The target is a bacterial cysteine-rich CPCC domain-containing protein.

Target sequence: MNYACPCCGYLTFDEKPCGSFEICPVCYWEDDNIQNDNPTRKGGANGVCLNEAKKNFAKFGAIKVEFVKTVRKPLPEESSRSID

Starting binder sequence: SEERRIFRRLLRLARRLLEKMRKKDPNVESVELNYEDENGNVWRLHLDVDGDYRYRVRKGPPLGAPVEAYVFKGDKLVREYELESLEELEEIIQ

This is the structural model for those sequences.
Amino acid sequence: MNYACPCCGYLTFDEKPCGSFEICPVCYWEDDNIQNDNPTRKGGANGVCLNEAKKNFAKFGAIKVEFVKTVRKPLPEESSRSID
Amino acid sequence: SEERRIFRRLLRLARRLLEKMRKKDPNVESVELNYEDENGNVWRLHLDVDGDYRYRVRKGPPLGAPVEAYVFKGDKLVREYELESLEELEEIIQ
């Protein structure tokens, strides 16, 4: 069962994102439970905070500009079931 | 290899930090170390009280400090350090 990325919301995690160190292939958010739980906290695994990462993803498709060419579009199975 | 040497050092420091923190509070269950090496690779290592660990190393993004250390009770962050070096962490563990 896949779990939603804290940043982009796509179901890209194999386990609940609570500090697994996994990286979302769609937005490049690394699972840092401190940052997940504290959306304004900068530094950590991602440098940018979760709130900024969400804004960046909406703007150009990744948590930071340098990852735009690294990420991929979500797979159909990674989308929310409620959005069929 | 350099990667193995850094890993062994981080694991040893994480074990010592966890041991020290558990002496103060037996409910401490894990620690986590973030370390930026000379080549800009960022290490994250997490050690649980049962001896299980995970780590990864990859290029950037830069940490806020050369070393970050975290102490957890379950999922709750209860203590954190921002340090200039692994040697400074060793001094805290003493």

All structures and binding changes here are a computational model's predictions, not measurements.

Q: With the starting binder as the baseline, what does H46F in its second strand do?

A: The mutant is a poorer predicted binder and is set aside. Neither version can be placed reliably on the target, so contacts cannot explain the result.

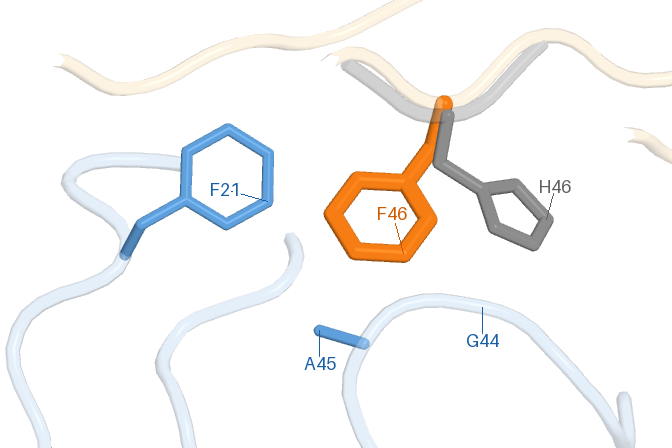
H46F, with the old binder laid onto the new pose, the old side chain gray, the new one orange, and target F21, G44 and A45 blue. Here and below, any dashes link polar atoms that lie close in one sampled model; the discussion ignores those that don't recur across predictions.

Q: How does L77V, which shortens a hydrophobic side chain in the binder's fifth strand, fare?

A: It is expected to reduce affinity, and L77 stays. The binding arrangement is uncertain with either residue, which leaves the cause open.

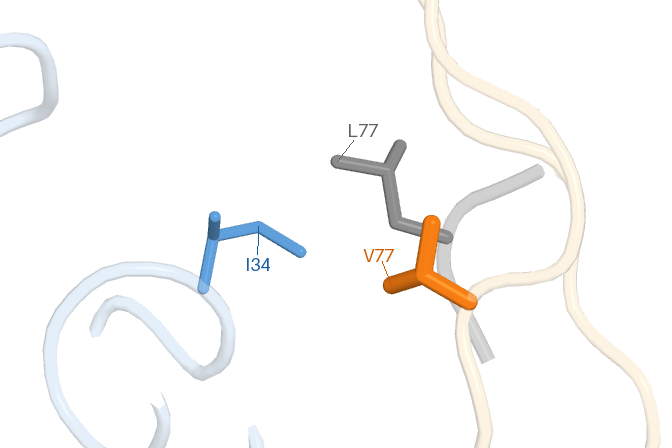
L77V, shown with target I34.

Q: What about R58V in the binder's third strand?

A: This is a predicted loss, so the baseline stands. A long, positive side chain becomes short and nonpolar, but there is no trustworthy complex in which to trace the effect.

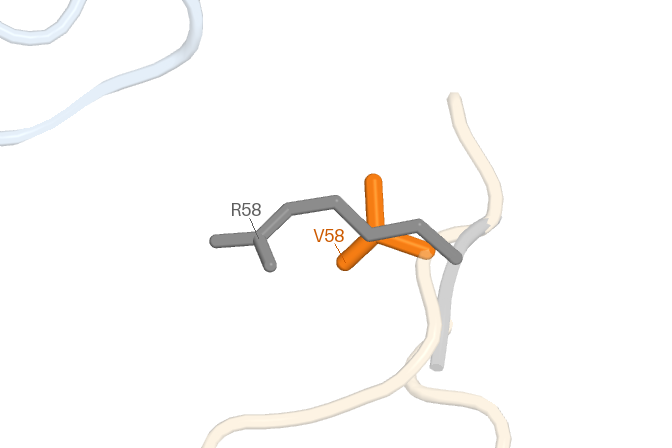
R58V, with the old binder laid onto the new pose and no target residue near enough to draw.

Q: What follows from N34F in the binder's first strand?

A: It brings a predicted gain and becomes the baseline. The binder now takes a well-defined position, with F34 resting against target G44 and A45. Such small residues leave their loop's backbone accessible, and a flat aromatic ring plausibly covers it better than a small polar amide.

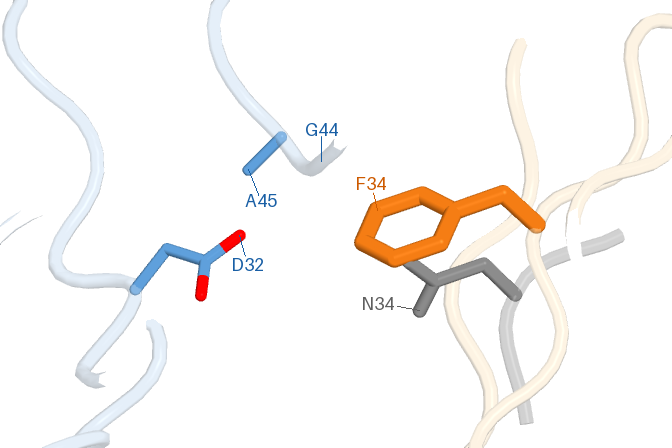
N34F, with target D32, G44 and A45.

Q: How does the binder respond to R44G in its second strand?

A: The predicted loss is large, and R44 is retained. The arginine lies against target F21 and D32, forms a salt bridge with E30 and hydrogen-bonds to the backbone of D31. Glycine has no side chain to do any of this, and the binder's placement becomes uncertain.

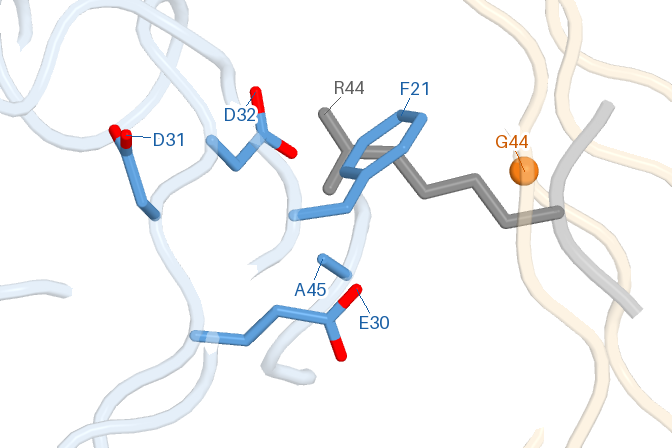
R44G, with target F21, E30, D31, D32 and A45.

Q: And R44M at the same position?

A: This mutant is a far poorer predicted binder and is dropped, again with no reliable placement. Methionine is long enough to offer packing, but lacks the charge and hydrogen-bond donors that arginine presents to target E30 and D31. Length alone appears insufficient.

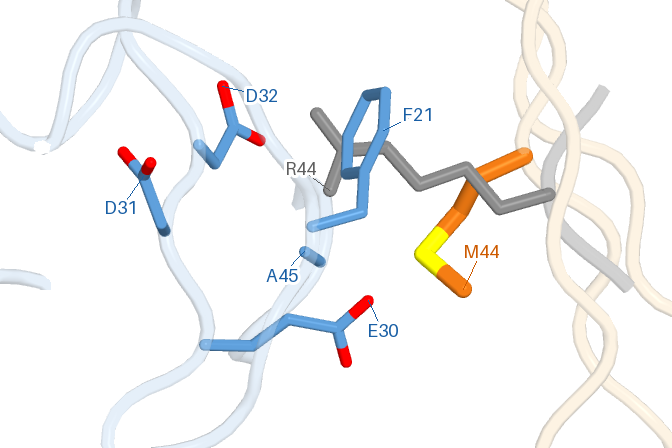
R44M, with target F21, E30, D31, D32 and A45.

Q: What happens with R56K in the binder's third strand?

A: It is expected to reduce affinity sharply, so R56 stays. The arginine touches target F21 and pairs with target E30, whereas lysine leaves the complex poorly defined. Since both are positive, arginine's reach or its flat, multiply hydrogen-bonding tip may be what matters.

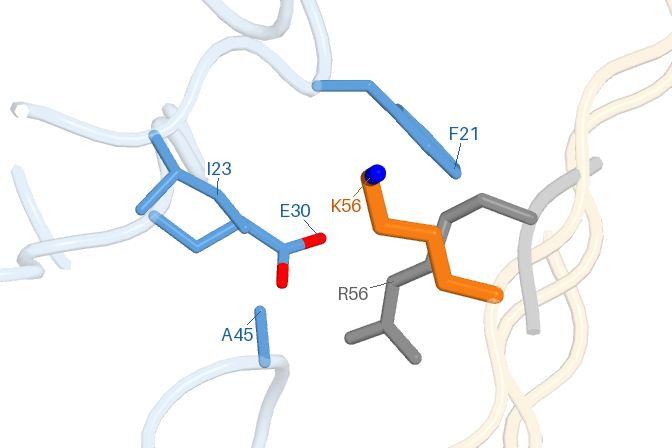
R56K, with target F21, I23, E30 and A45.

Q: What does L63H, in a binder loop, change?

A: Predicted binding is about the same, and the baseline keeps L63. Leucine only grazes target G44, while histidine hydrogen-bonds to its backbone and meets target G47. Binder Y70 gains contacts with target R41 and G44, but binder P61 loses target N46 and G47. These shifts may cancel.

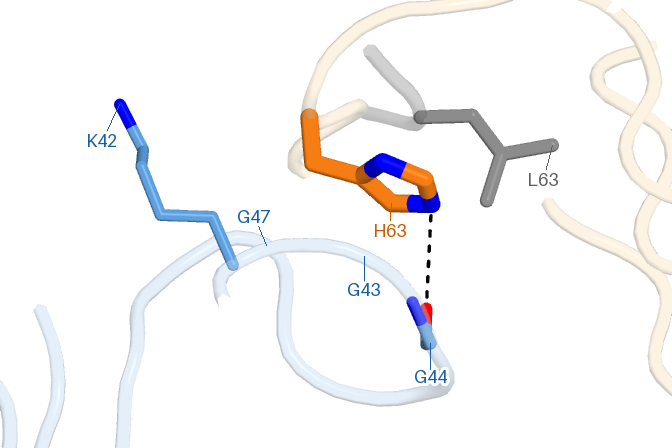
L63H, with target K42, G43, G44 and G47.

Q: How does L77M in the binder's fifth strand compare?

A: Expected affinity hardly moves, and the mutation is not kept. Methionine preserves leucine's contact with target I34 and also reaches target R41. An added contact need not bring a benefit.

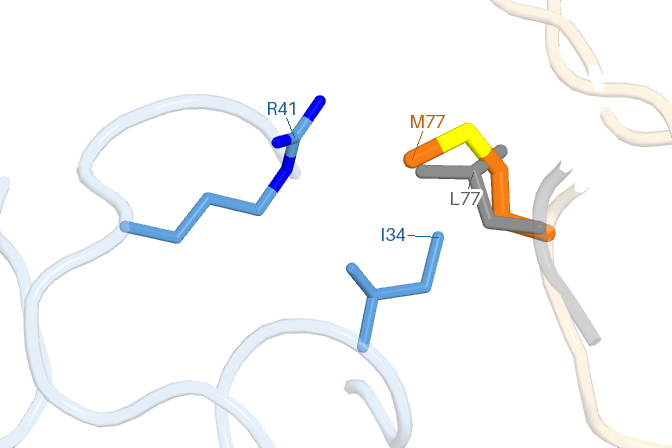
L77M, with target I34 and R41.

Q: What is the effect of F72L in the binder's fourth strand?

A: The mutant is a better predicted binder, so L72 joins F34 in the baseline. Both phenylalanine and leucine sit against target I34, but nearby binder Y70 now hydrogen-bonds to target R41. The smaller side chain may keep the hydrophobic contact while letting its neighbour settle.

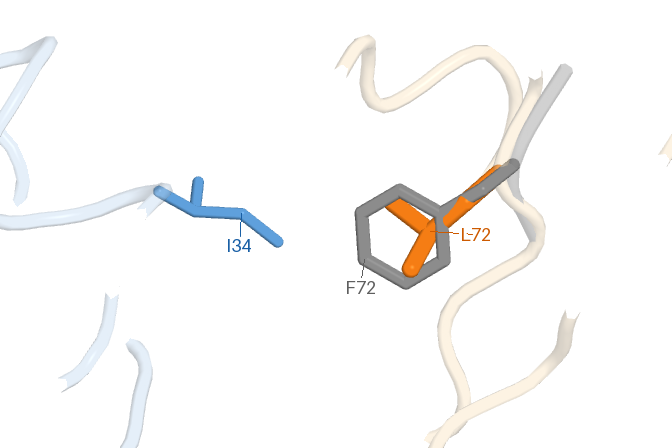
F72L, shown with target I34.

Q: What comes of E91R, a charge reversal in the binder's second helix?

A: The trial is neutral for predicted binding, and E91 remains. Neither residue makes lasting contact with the target, which probably explains the tolerance. Elsewhere, binder P61 picks up a contact with target K64, to no evident advantage.

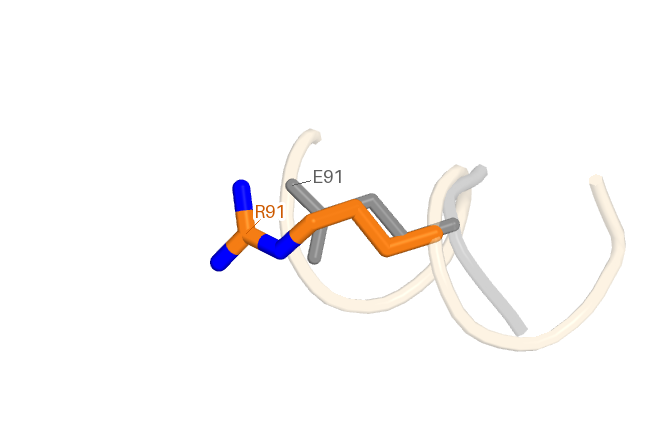
E91R, with no target residue close enough to show.

Q: How does R44I in the binder's second strand fare?

A: A large predicted loss rules it out. In this baseline, arginine contacts target F21, D32 and A45, pairs with E30 and bonds to the D31 backbone. Branched, nonpolar isoleucine cannot supply the polar interactions, a likely reason that no dependable complex emerges.

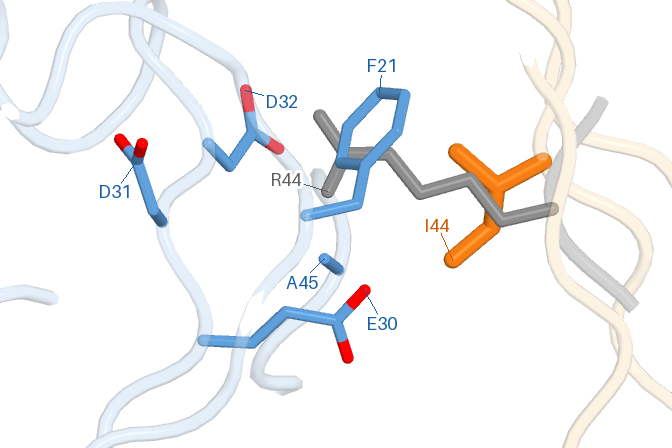
R44I, with target F21, E30, D31, D32 and A45.

Q: What does R44M do now that the binder carries L72?

A: It is again expected to reduce affinity greatly and is discarded. Without arginine's links to target E30 and D31, the placement is once more uncertain. Glycine, isoleucine and methionine together suggest that this site depends on arginine's charged tip.

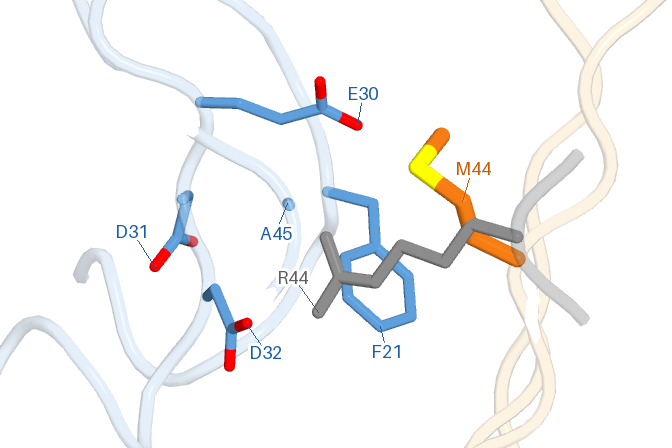
R44M, shown with target F21, E30, D31, D32 and A45.

Q: What about G64E in a binder loop?

A: It is expected to enhance affinity and enters the baseline. Glycine has no consistent target contact, whereas glutamate lies along target K42 and forms a salt bridge with it. The benefit plausibly comes from extending a negative charge toward this lysine.

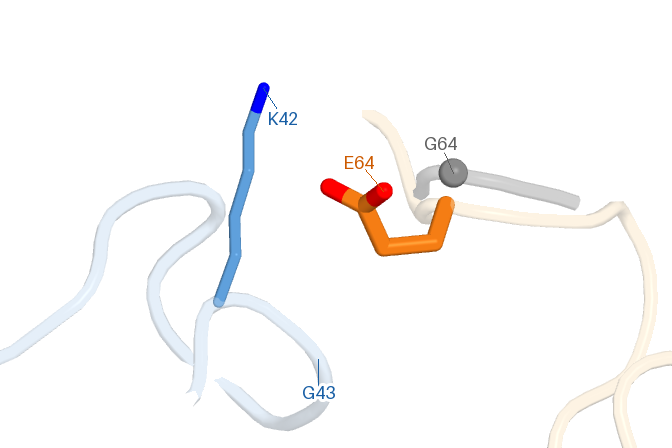
G64E, with target K42 and G43.

Q: What happens when E64D in that loop is combined with Y70E in the binder's fourth strand?

A: The pair makes a poorer predicted binder, and neither mutation is kept. D64 preserves the packing and salt bridge with target K42. Y70 lies against target I34, R41 and G44, hydrogen-bonding to R41 and the G44 backbone. E70 trades all this for a salt bridge to R41, and binder E68 gains one too. Losing the ring may outweigh the new charge pairs, though this trial cannot separate the two mutations.

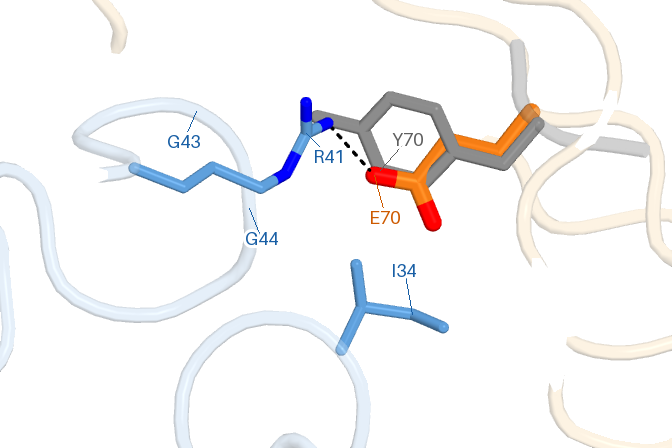
Y70E, with target I34, R41, G43 and G44.

Q: How does P61Q, in a binder loop, turn out?

A: The result is a predicted loss, so P61 stays. Proline nestles against target N46, G47 and K64, while glutamine keeps N46 and exchanges the others for target F67. Proline's rigid ring may hold the binder loop in a shape that suits this surface.

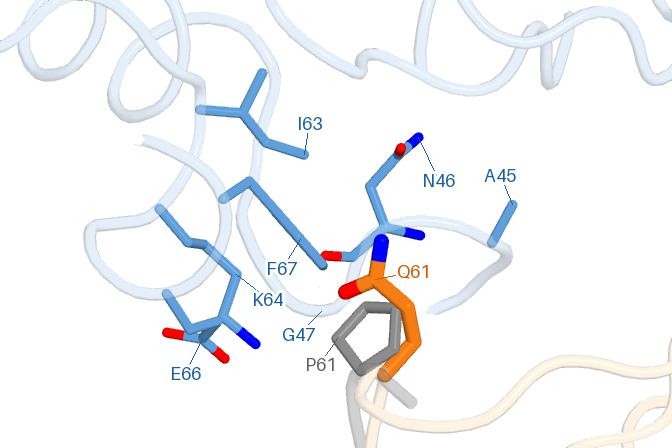
P61Q, with target A45, N46, G47, I63, K64, E66 and F67.

Q: What does H46V in the binder's second strand do?

A: Predicted affinity is essentially unchanged, and the baseline keeps H46. Both side chains touch target F21, suggesting that this contact does not require histidine's ring.

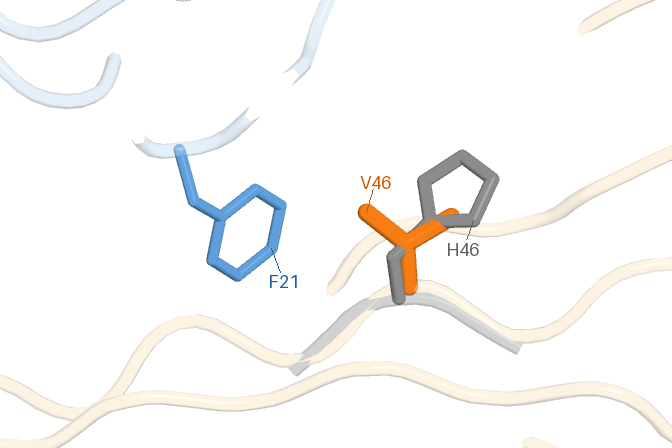
H46V, shown with target F21.

Q: And Y70W in the binder's fourth strand?

A: It is expected to reduce affinity and is not adopted. Tryptophan still meets target I34 and G44 and adds D32, but gives up tyrosine's packing with R41 and its hydrogen bonds to R41 and the G44 backbone. Binder P61 also loses target G47, although a close approach of like charges, binder E32 and target D32, disappears. Tyrosine's combination of ring and hydroxyl seems to fit better than extra aromatic bulk.

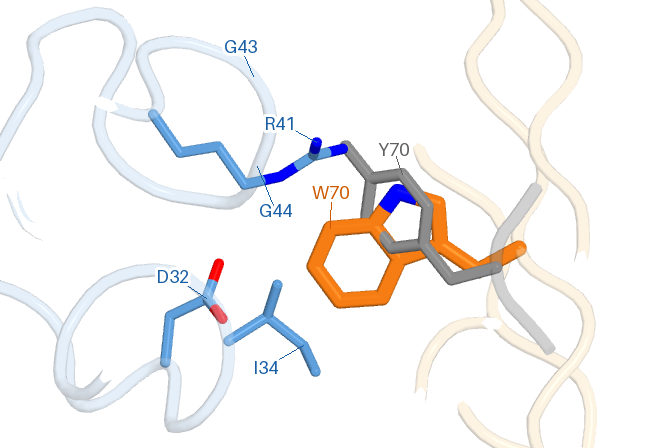
Y70W, with target D32, I34, R41, G43 and G44.

Q: What follows from E32N in the binder's first strand together with H46K in its second?

A: The pair yields a predicted gain and is carried into the baseline. E32 places a negative charge near target D32, whereas neutral N32 hydrogen-bonds to target N33 and touches I34. K46 keeps histidine's contact with target F21 and extends to G19 and N33.

Other contacts shift as well. Binder F34 reaches target F21. Binder R44 moves its backbone hydrogen bond from target D31 to A45 and its packing from D32 to E30, while binder R54 loses a bond to the backbone of target S20. Both mutations make the binder less negative, which may suit this acidic patch, but neither can be credited alone.

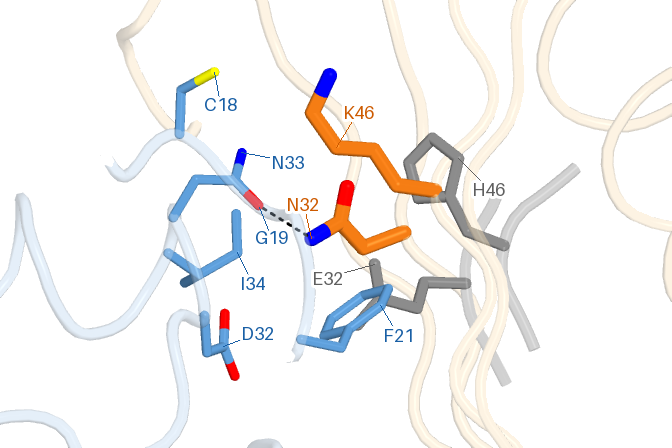
H46K and E32N, with target C18, G19, F21, D32, N33 and I34.

The best design overall carries E32N, N34F, H46K, G64E and F72L. It is a far better predicted binder than the start, with a confidently modelled interface.

Final binder sequence: SEERRIFRRLLRLARRLLEKMRKKDPNVESVNLFYEDENGNVWRLKLDVDGDYRYRVRKGPPLEAPVEAYVLKGDKLVREYELESLEELEEIIQ

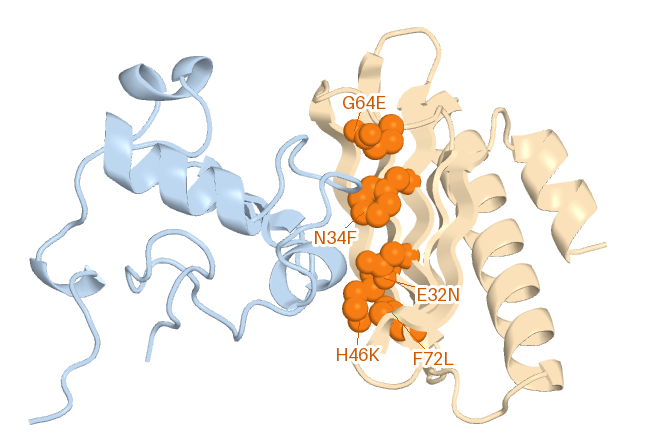
The whole final complex, with the target pale blue, the binder pale orange and side chains that differ from the start as orange spheres.

Against this target, the predictions favor binder strands that present long, positive side chains around target F21 and the nearby acids. In the final model, binder R44 and R58 pair with target E30, R56 with E22 and R54 with E15, while K46 also covers F21. The case for arginine is strongest at 44 and 56.

Along target G44 to G47, they favor the binder's aromatic F34 and rigid P61, with glutamate at 64 beside target K42. Around target I34, they favor binder leucines at 72 and 77, tyrosine at 70 and, as tested alongside K46, a neutral polar residue at 32. The E64 salt bridge and Y70 hydrogen bonds are absent from the final model, so packing is the more consistent feature at those positions.

The predictions argue against uncharged replacements at binder position 44, even lysine at 56, valine at 77, glutamine at 61 and tryptophan at 70. They also caution against judging a mutation by its new contacts without checking which ones it gives up.